# Minibinder substitutions against a bacterial nucleotidyltransferase domain

The site on this bacterial nucleotidyltransferase domain-containing protein poses a mixed chemical problem. An acidic helix end runs into a proline-rich loop and then a strand bearing a phenylalanine, so a binder must accommodate charged groups, backbone polar atoms and hydrophobic rings within one short stretch. The starting design is a 93-residue minibinder that faces the site with its first two helices.

Target sequence: MHGLTKRDMEYILEAVKKHPEIKEVILYGSRAMGNHKKGSDVDLALVGEEVTQKVLRKVYDDLNEELPLPYFFDVLIYHEITNQELKKHIDNLGKSIYKA

Starting binder sequence: NIVGASREEFENIVAWLKEFIERYVARHRDELEKSEAARKKLASFAKGKLAAYIQNNFPDKSEEDKKKLARVVLEEIAKRMGQYALPLQFLLQ

Computed backbone of the complex, before any changes:
């Protein structure tokens, strides 16, 4: 789904579930819209009022550098978004892929 | 064809892996220049990322053919990128 295999999703959830601060993960960008090209970045928003930059860095490192996932991941913290156009995109077109 | 991949498919794999390595090197240059352990870690991750890419895009290939394709890609990467300051022959080990 969204160009991600079942195995890919299992790895993503493994990385996310290590951190109880993360209450939801939203896929956004071209993959959420169904118009992604092969090799496009995977764009994830981490939702949770207690999600910190330290948690973000650990998830980023797992997804991009530790786990055998063949994608480049962009990861951000939802409550830290200052770009209102990006926030609207995530709110309107994002797809929830995990809820705690 | 290159282990059952078209020329275009092969070039796409090489270009993708090259970009991954370049992004990794940009984030870890000092460590990679100073530490053999860091270079081995890059090699392990590059091989892991490549194996995952091949599994996703060529799931019907035999395991032997997947390994052969991965090896040929790594050889091409080492060849193309070996002319830079960070020799990548350790990717072949």
């Amino acid at each position: 789904m969204h160009g991600l295999t079942k195995r890919d999703m299992e790895y993503i959830l493994e990385a996310v579930k290590k951190h109880p601060e993360i209450k939801e993960v939203i896929l956004y960008g071209s993959r959420a819209m169904g118009n992604h090209k092969k090799g496009s970045d995977v764009d994830l928003a981490l939702v949770g009022e207690e999600v910190t930059q330290k948690v973000l860095r650990k998830v980023y490192d797992d997804l991009n550098e530790e786990l055998p996932l063949p994608y480049f991941f962009d990861v951000l913290i939802y409550h830290e978004i200052t770009n209102q156009e990006l926030k609207k995109h995530i709110d309107n077109l994002g797809k929830s892929i995990y809820k705690a | 064809n290159i282990v059952g991949a078209s020329r275009e498919e092969f070039e796409n794999i090489v270009a993708w892996l090259k970009e991954f390595i370049e992004r990794y090197v940009a984030r870890h240059r000092d460590e990679l220049e100073k530490s053999e352990a860091a270079r081995k870690k890059l090699a392990s991750f590059a091989k892991g990322k490549l194996a995952a890419y091949i599994q996703n895009n060529f799931p019907d290939k035999s395991e032997e053919d997947k390994k052969k394709l991965a090896r040929v890609v790594l050889e091409e990467i080492a060849k193309r990128m070996g002319q830079y300051a960070l020799p990548l022959q350790f990717l072949l080990q």

All structures and outcomes here are a prediction model's view of the interface, and none is a laboratory measurement. Each mutant is built on the baseline, the best design so far, and compared with it. Substitutions are always in the binder.

## E19Y

Binder E19, in helix 1, lies against target F72. E19Y is likely a large setback, and the baseline stands. The model cannot place the mutant on the target with confidence, so there are no new contacts to read. Tyrosine might seem a natural partner for phenylalanine, but this position may depend on glutamate's particular shape or charge.

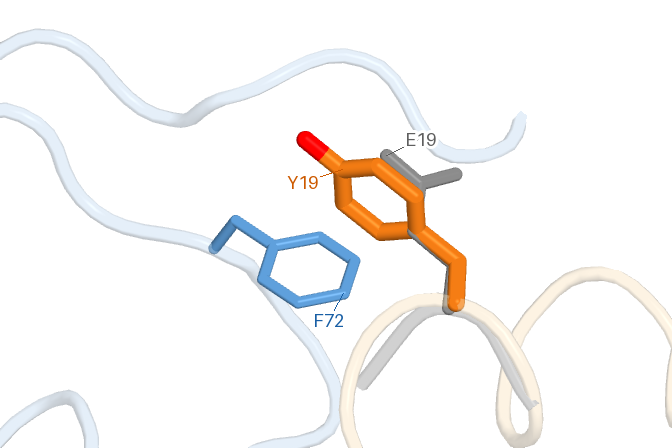
E19Y overlaid on the baseline pose near target F72, with the old side chain in gray, the new one in orange and target residues in blue. Only one of the repeated predictions is pictured each time, with dashes for its possible hydrogen bonds; some don't hold up in repeat predictions, and the text doesn't count them.

## N57Y

Binder N57, in helix 2, touches target loop residue K38. Computed scoring places N57Y about level with the baseline, and it is not adopted. Tyrosine keeps the K38 contact and adds a hydrogen bond to the backbone of target G39. That bond may gain little because it replaces one the backbone could make with water.

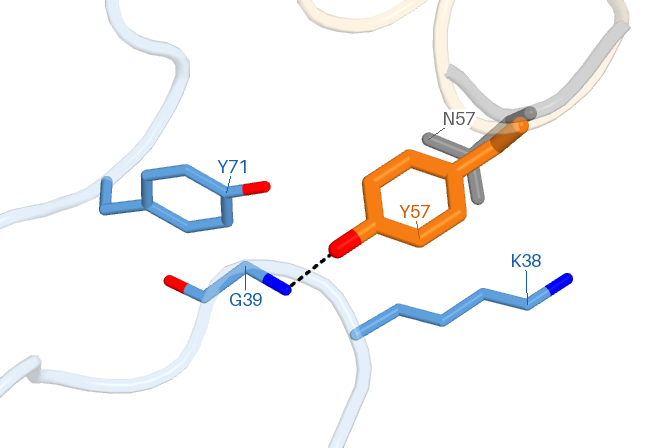
N57Y with target K38, G39 and Y71.

## N56T

Binder N56, in helix 2, hydrogen bonds to target D8 and Y71. By the model's reckoning, N56T is about as good a binder as the baseline, which stays in place. The shorter threonine loses those bonds and only grazes target P70 and Y71. The asparagine's hydrogen bonds therefore appear dispensable.

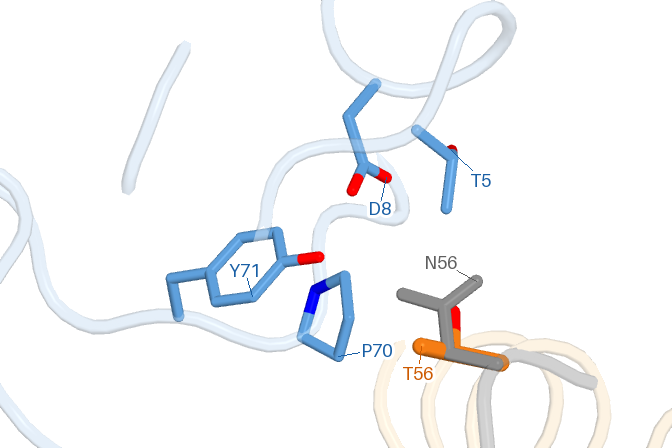
N56T with target T5, D8, P70 and Y71.

## W16G

Binder W16, in helix 1, rests against target P70. Following W16G, the binder is predicted to bind far more weakly, and the substitution is dropped. No reliable complex emerges. Glycine removes the ring that covers the proline and also makes a helix more flexible, so both the interface and the fold could suffer.

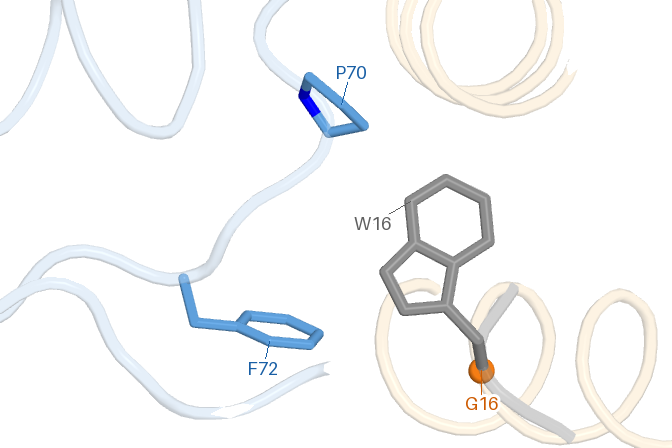
W16G overlaid on the baseline pose near target P70 and F72.

## F45L

Binder F45, in helix 2, lies against target E65 and E66. The sequence containing F45L is predicted to bind more tightly and becomes the baseline.

Leucine keeps both contacts. Elsewhere, binder R27 gains a salt bridge to target D61, while binder K49 loses its hydrogen bond to the backbone of target L63 and its contact with L69. A nonaromatic side chain may fit better against the glutamates' methylene groups, letting the helices settle a little differently.

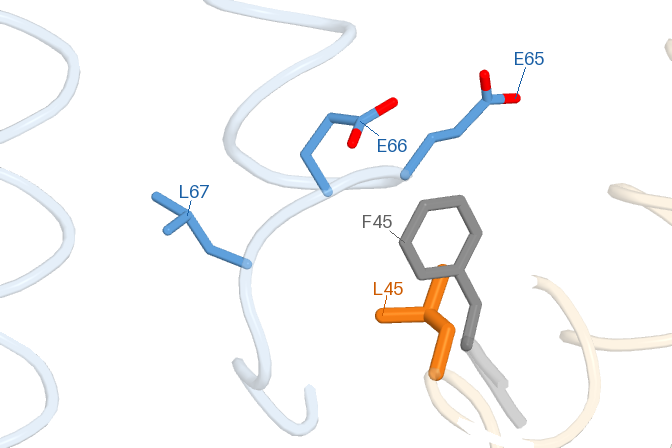
F45L with target E65, E66 and L67.

## A85R

Binder A85 sits in a loop and makes no consistent contact with the target. A85R is likely a wash and is not carried forward. Arginine finds no steady partner either, which suggests that a positive charge this far from the acidic site has little to offer.

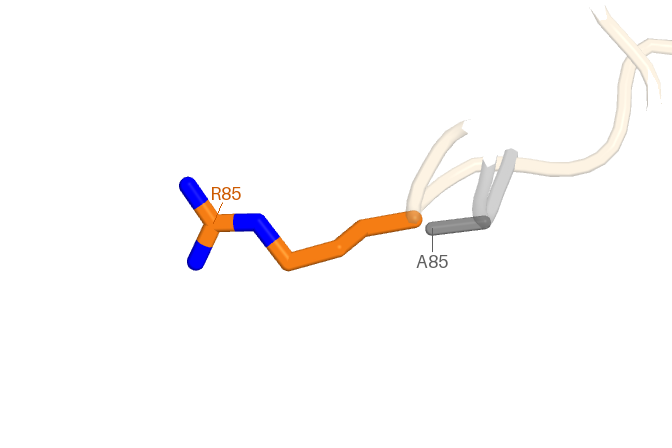
A85R, with no target residue close enough to be drawn.

## A52L

Binder A52, in helix 2, sits against target P70. Computed scoring places A52L far below the baseline, so alanine stays. Leucine touches both target P68 and P70, but binder K49 loses contact with P68 and binder Y53 with P70. The larger side chain probably props the helix away from the loop, at its neighbors' expense.

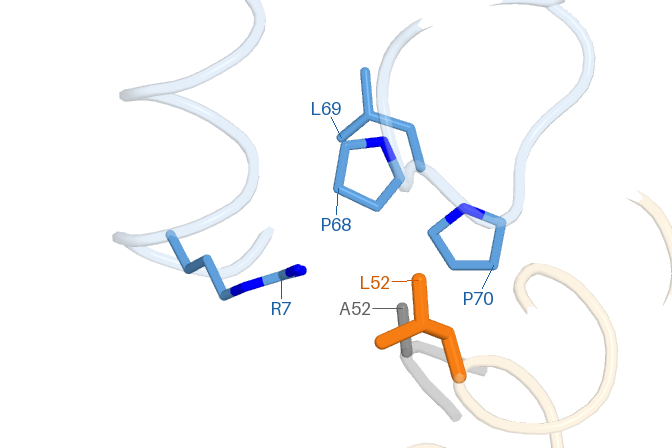
A52L with target R7, P68, L69 and P70.

## E19D

Binder E19 contacts target F72, and aspartate has the same charge on a chain one methylene shorter. By the model's reckoning, E19D is a much weaker binder than the baseline, and it is set aside.

D19 has no lasting target contact. Binder W16 trades target F72 for G39, binder R23 gains a salt bridge to target D41, and binder K49 loses target P68. Charge alone is evidently not enough. Together with E19Y, this suggests a need for glutamate's reach and slim shape, though aspartate's poorer fit in helices may also contribute.

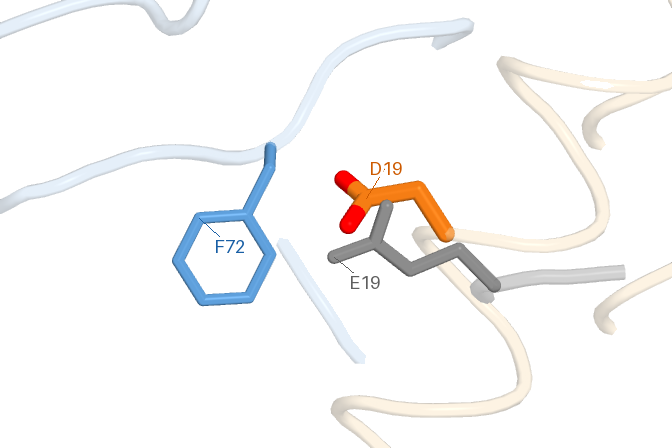
E19D with target F72.

## F20S

Binder F20, in helix 1, meets the ring of target F72. Following F20S, predicted binding is far weaker, and the baseline is unchanged. The mutant's placement on the target is too uncertain to interpret. A small polar serine presumably cannot supply the hydrophobic surface that F72 rests on.

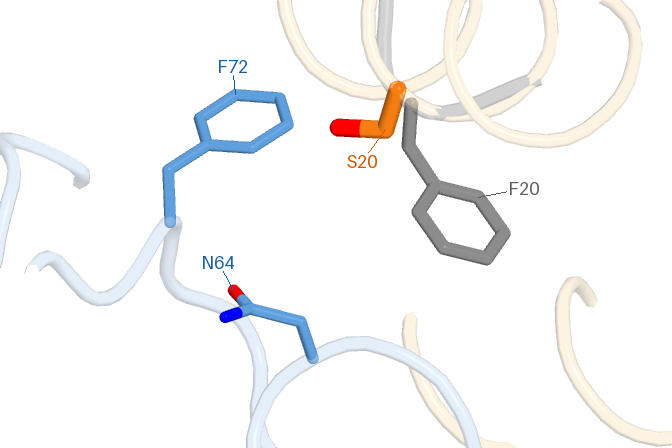
F20S overlaid on the baseline pose near target N64 and F72.

## R27S

Binder R27, in helix 1, forms salt bridges with target D61 and E65 and leans on Y60, although it also lies near the like charge of target R57. The sequence containing R27S is predicted to bind more loosely and is not kept. Serine only brushes E65, and binder K49 loses contact with target P68. Arginine's attraction to the acids seems to outweigh any repulsion from R57.

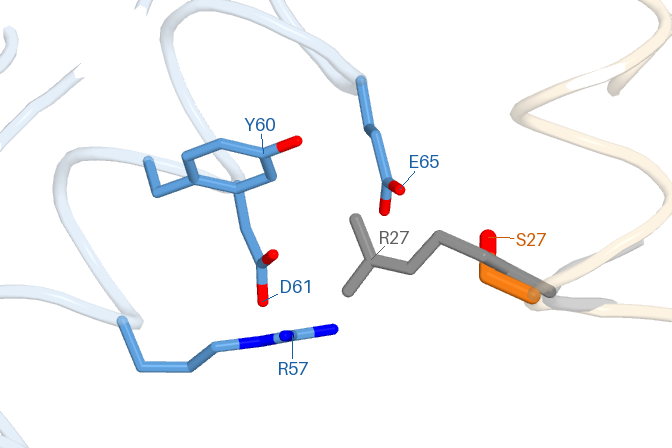
R27S with target R57, Y60, D61 and E65.

## A52G

The methyl group of binder A52 touches target P70, and glycine removes it. A52G is likely a setback, though milder than A52L, and alanine is retained. G52 hardly reaches P70, and binder Y53 loses that proline too. The two mutants suggest a space sized for a methyl group, with glycine perhaps also loosening the helix.

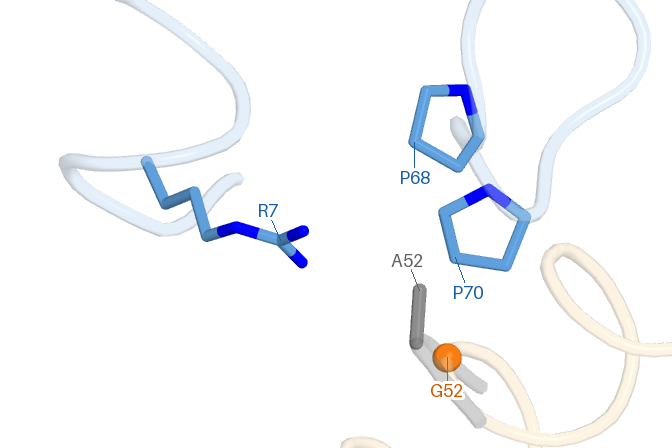
A52G with target R7, P68 and P70.

## R27W

Binder R27 reaches across target Y60 to pair with D61 and E65. Computed scoring places R27W far below the baseline, and it is discarded. The model settles on no dependable binding arrangement. Like serine, tryptophan cannot form the salt bridges, and its rigid bulk may explain why it fares worse still.

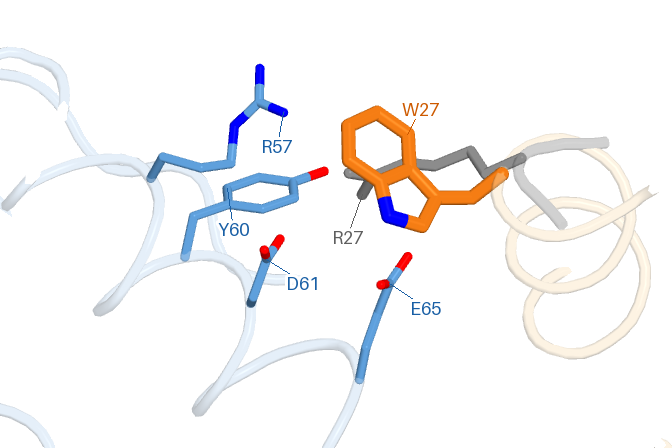
R27W overlaid on the baseline pose near target R57, Y60, D61 and E65.

## K41G

Binder K41, in helix 2, forms a salt bridge with target E66. By the model's reckoning, K41G is a far weaker binder than the baseline, so lysine remains. The predicted complex is too uncertain to give contacts. Losing the charge pair is a plausible cause, but this mutant cannot separate that from glycine's effect on the helix.

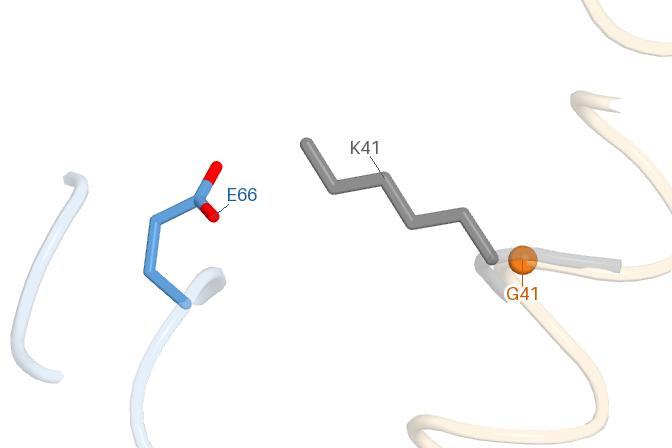
K41G with target E66.

## W16F

In the current baseline, binder W16 contacts target P70 and F72. Following W16F, the binder is predicted to bind far more strongly, and this mutant becomes the baseline, with F45L retained.

Phenylalanine keeps both contacts and adds target Y71. Binder K49 regains its hydrogen bond to the backbone of target L63 and touches E65 instead of P68, while binder L45 loses E65. Given the W16G result, the position appears to need a substantial hydrophobic group, and the smaller ring probably seats against the loop better than the indole does.

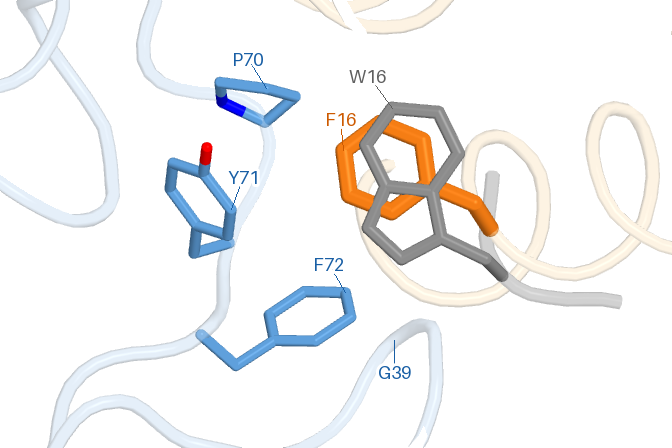
W16F with target G39, P70, Y71 and F72.

## L45M

Binder L45 now touches target E66. The sequence containing L45M is predicted to bind about as tightly as the baseline, and leucine stays. Methionine reaches target E65 as well as E66, without apparent benefit. Either aliphatic side chain seems adequate here, consistent with the earlier gain on replacing phenylalanine.

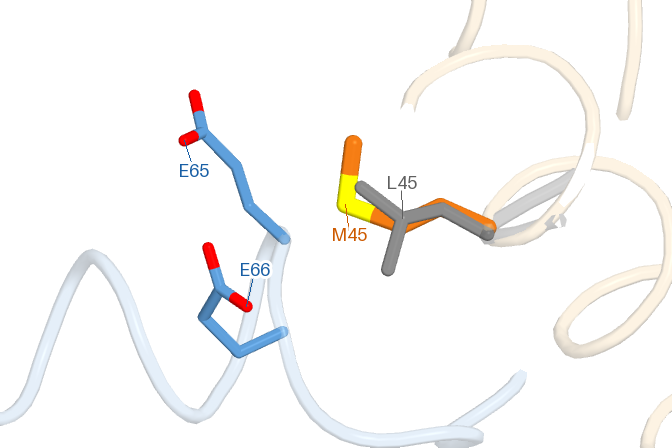
L45M with target E65 and E66.

## F20W

Binder F20 lies against target F72. F20W is likely a wash and is not adopted. Tryptophan preserves the F72 contact and adds a hydrogen bond to the backbone of target N64. Alongside F20S, this suggests that a broad hydrophobic face is what matters, and that either ring provides it.

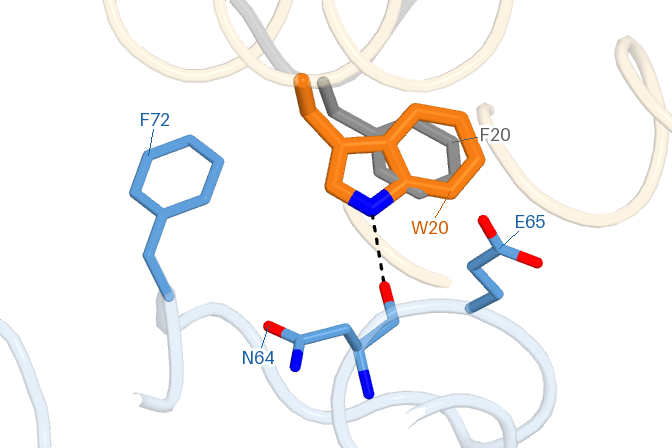
F20W with target N64, E65 and F72.

## K49M

Binder K49, in helix 2, hydrogen bonds to the backbone of target L63, N64, L67 and L69 and lies against E65. Computed scoring places K49M far below the baseline, which is retained. No trustworthy docked structure results. Methionine is similar in shape but lacks the ammonium group, which probably anchors the binder among the carbonyl oxygens where the target helix ends.

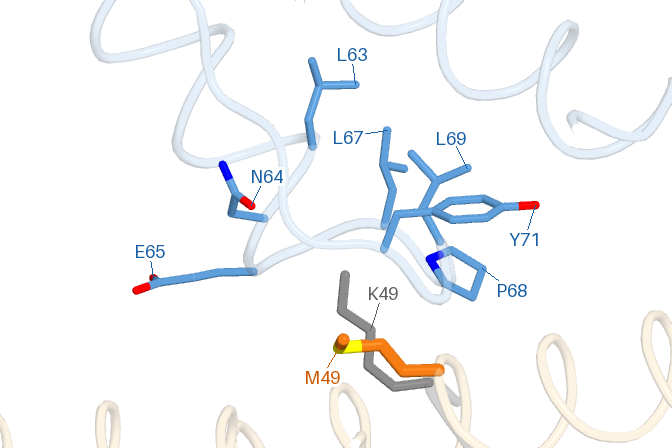
K49M overlaid on the baseline pose near target L63, N64, E65, L67, P68, L69 and Y71.

## The resulting design: W16F/F45L

The best design overall is W16F/F45L. It is predicted to bind far better than the starting design, and its interface is modelled with confidence.

Final binder sequence: NIVGASREEFENIVAFLKEFIERYVARHRDELEKSEAARKKLASLAKGKLAAYIQNNFPDKSEEDKKKLARVVLEEIAKRMGQYALPLQFLLQ

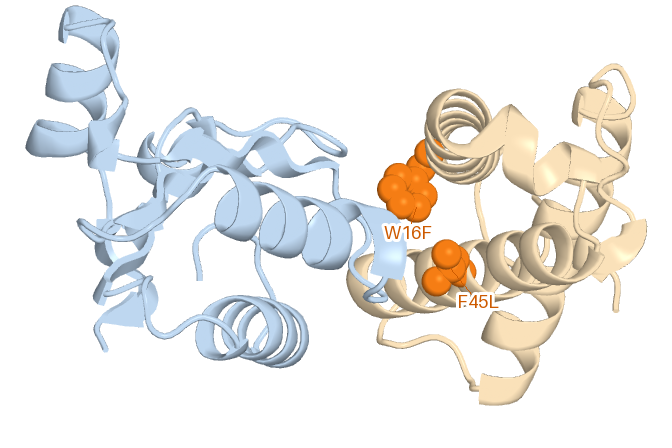
The whole final complex, with the target in pale blue, the binder in pale orange and the side chains that differ from the start as orange spheres.

## What this target wants from a binder

Against the target's P70 to F72 stretch, the predictions favor closely fitted hydrophobic surfaces. Binder position 16 does best with phenylalanine, position 20 accepts phenylalanine or tryptophan, and position 52 prefers alanine to a larger or smaller residue. Position 19 favors glutamate over both aspartate and tyrosine.

At the acidic helix end, the predictions favor long, positively charged side chains: binder R27 for target D61 and E65, binder K41 for target E66, and binder K49 for the backbone running into the loop. Nearby, binder position 45 suits leucine or methionine. Binder R23, Y24, H28 and Y53 also contact the target but are untested, while positions 56, 57 and 85 tolerate the substitutions tried.

The predictions argue against removing those positive charges, shrinking the aromatic residues to glycine or serine, and crowding the proline loop. An added contact or hydrogen bond is not enough by itself to improve predicted binding, and both computed gains come from replacing an aromatic side chain with a somewhat smaller hydrophobic one.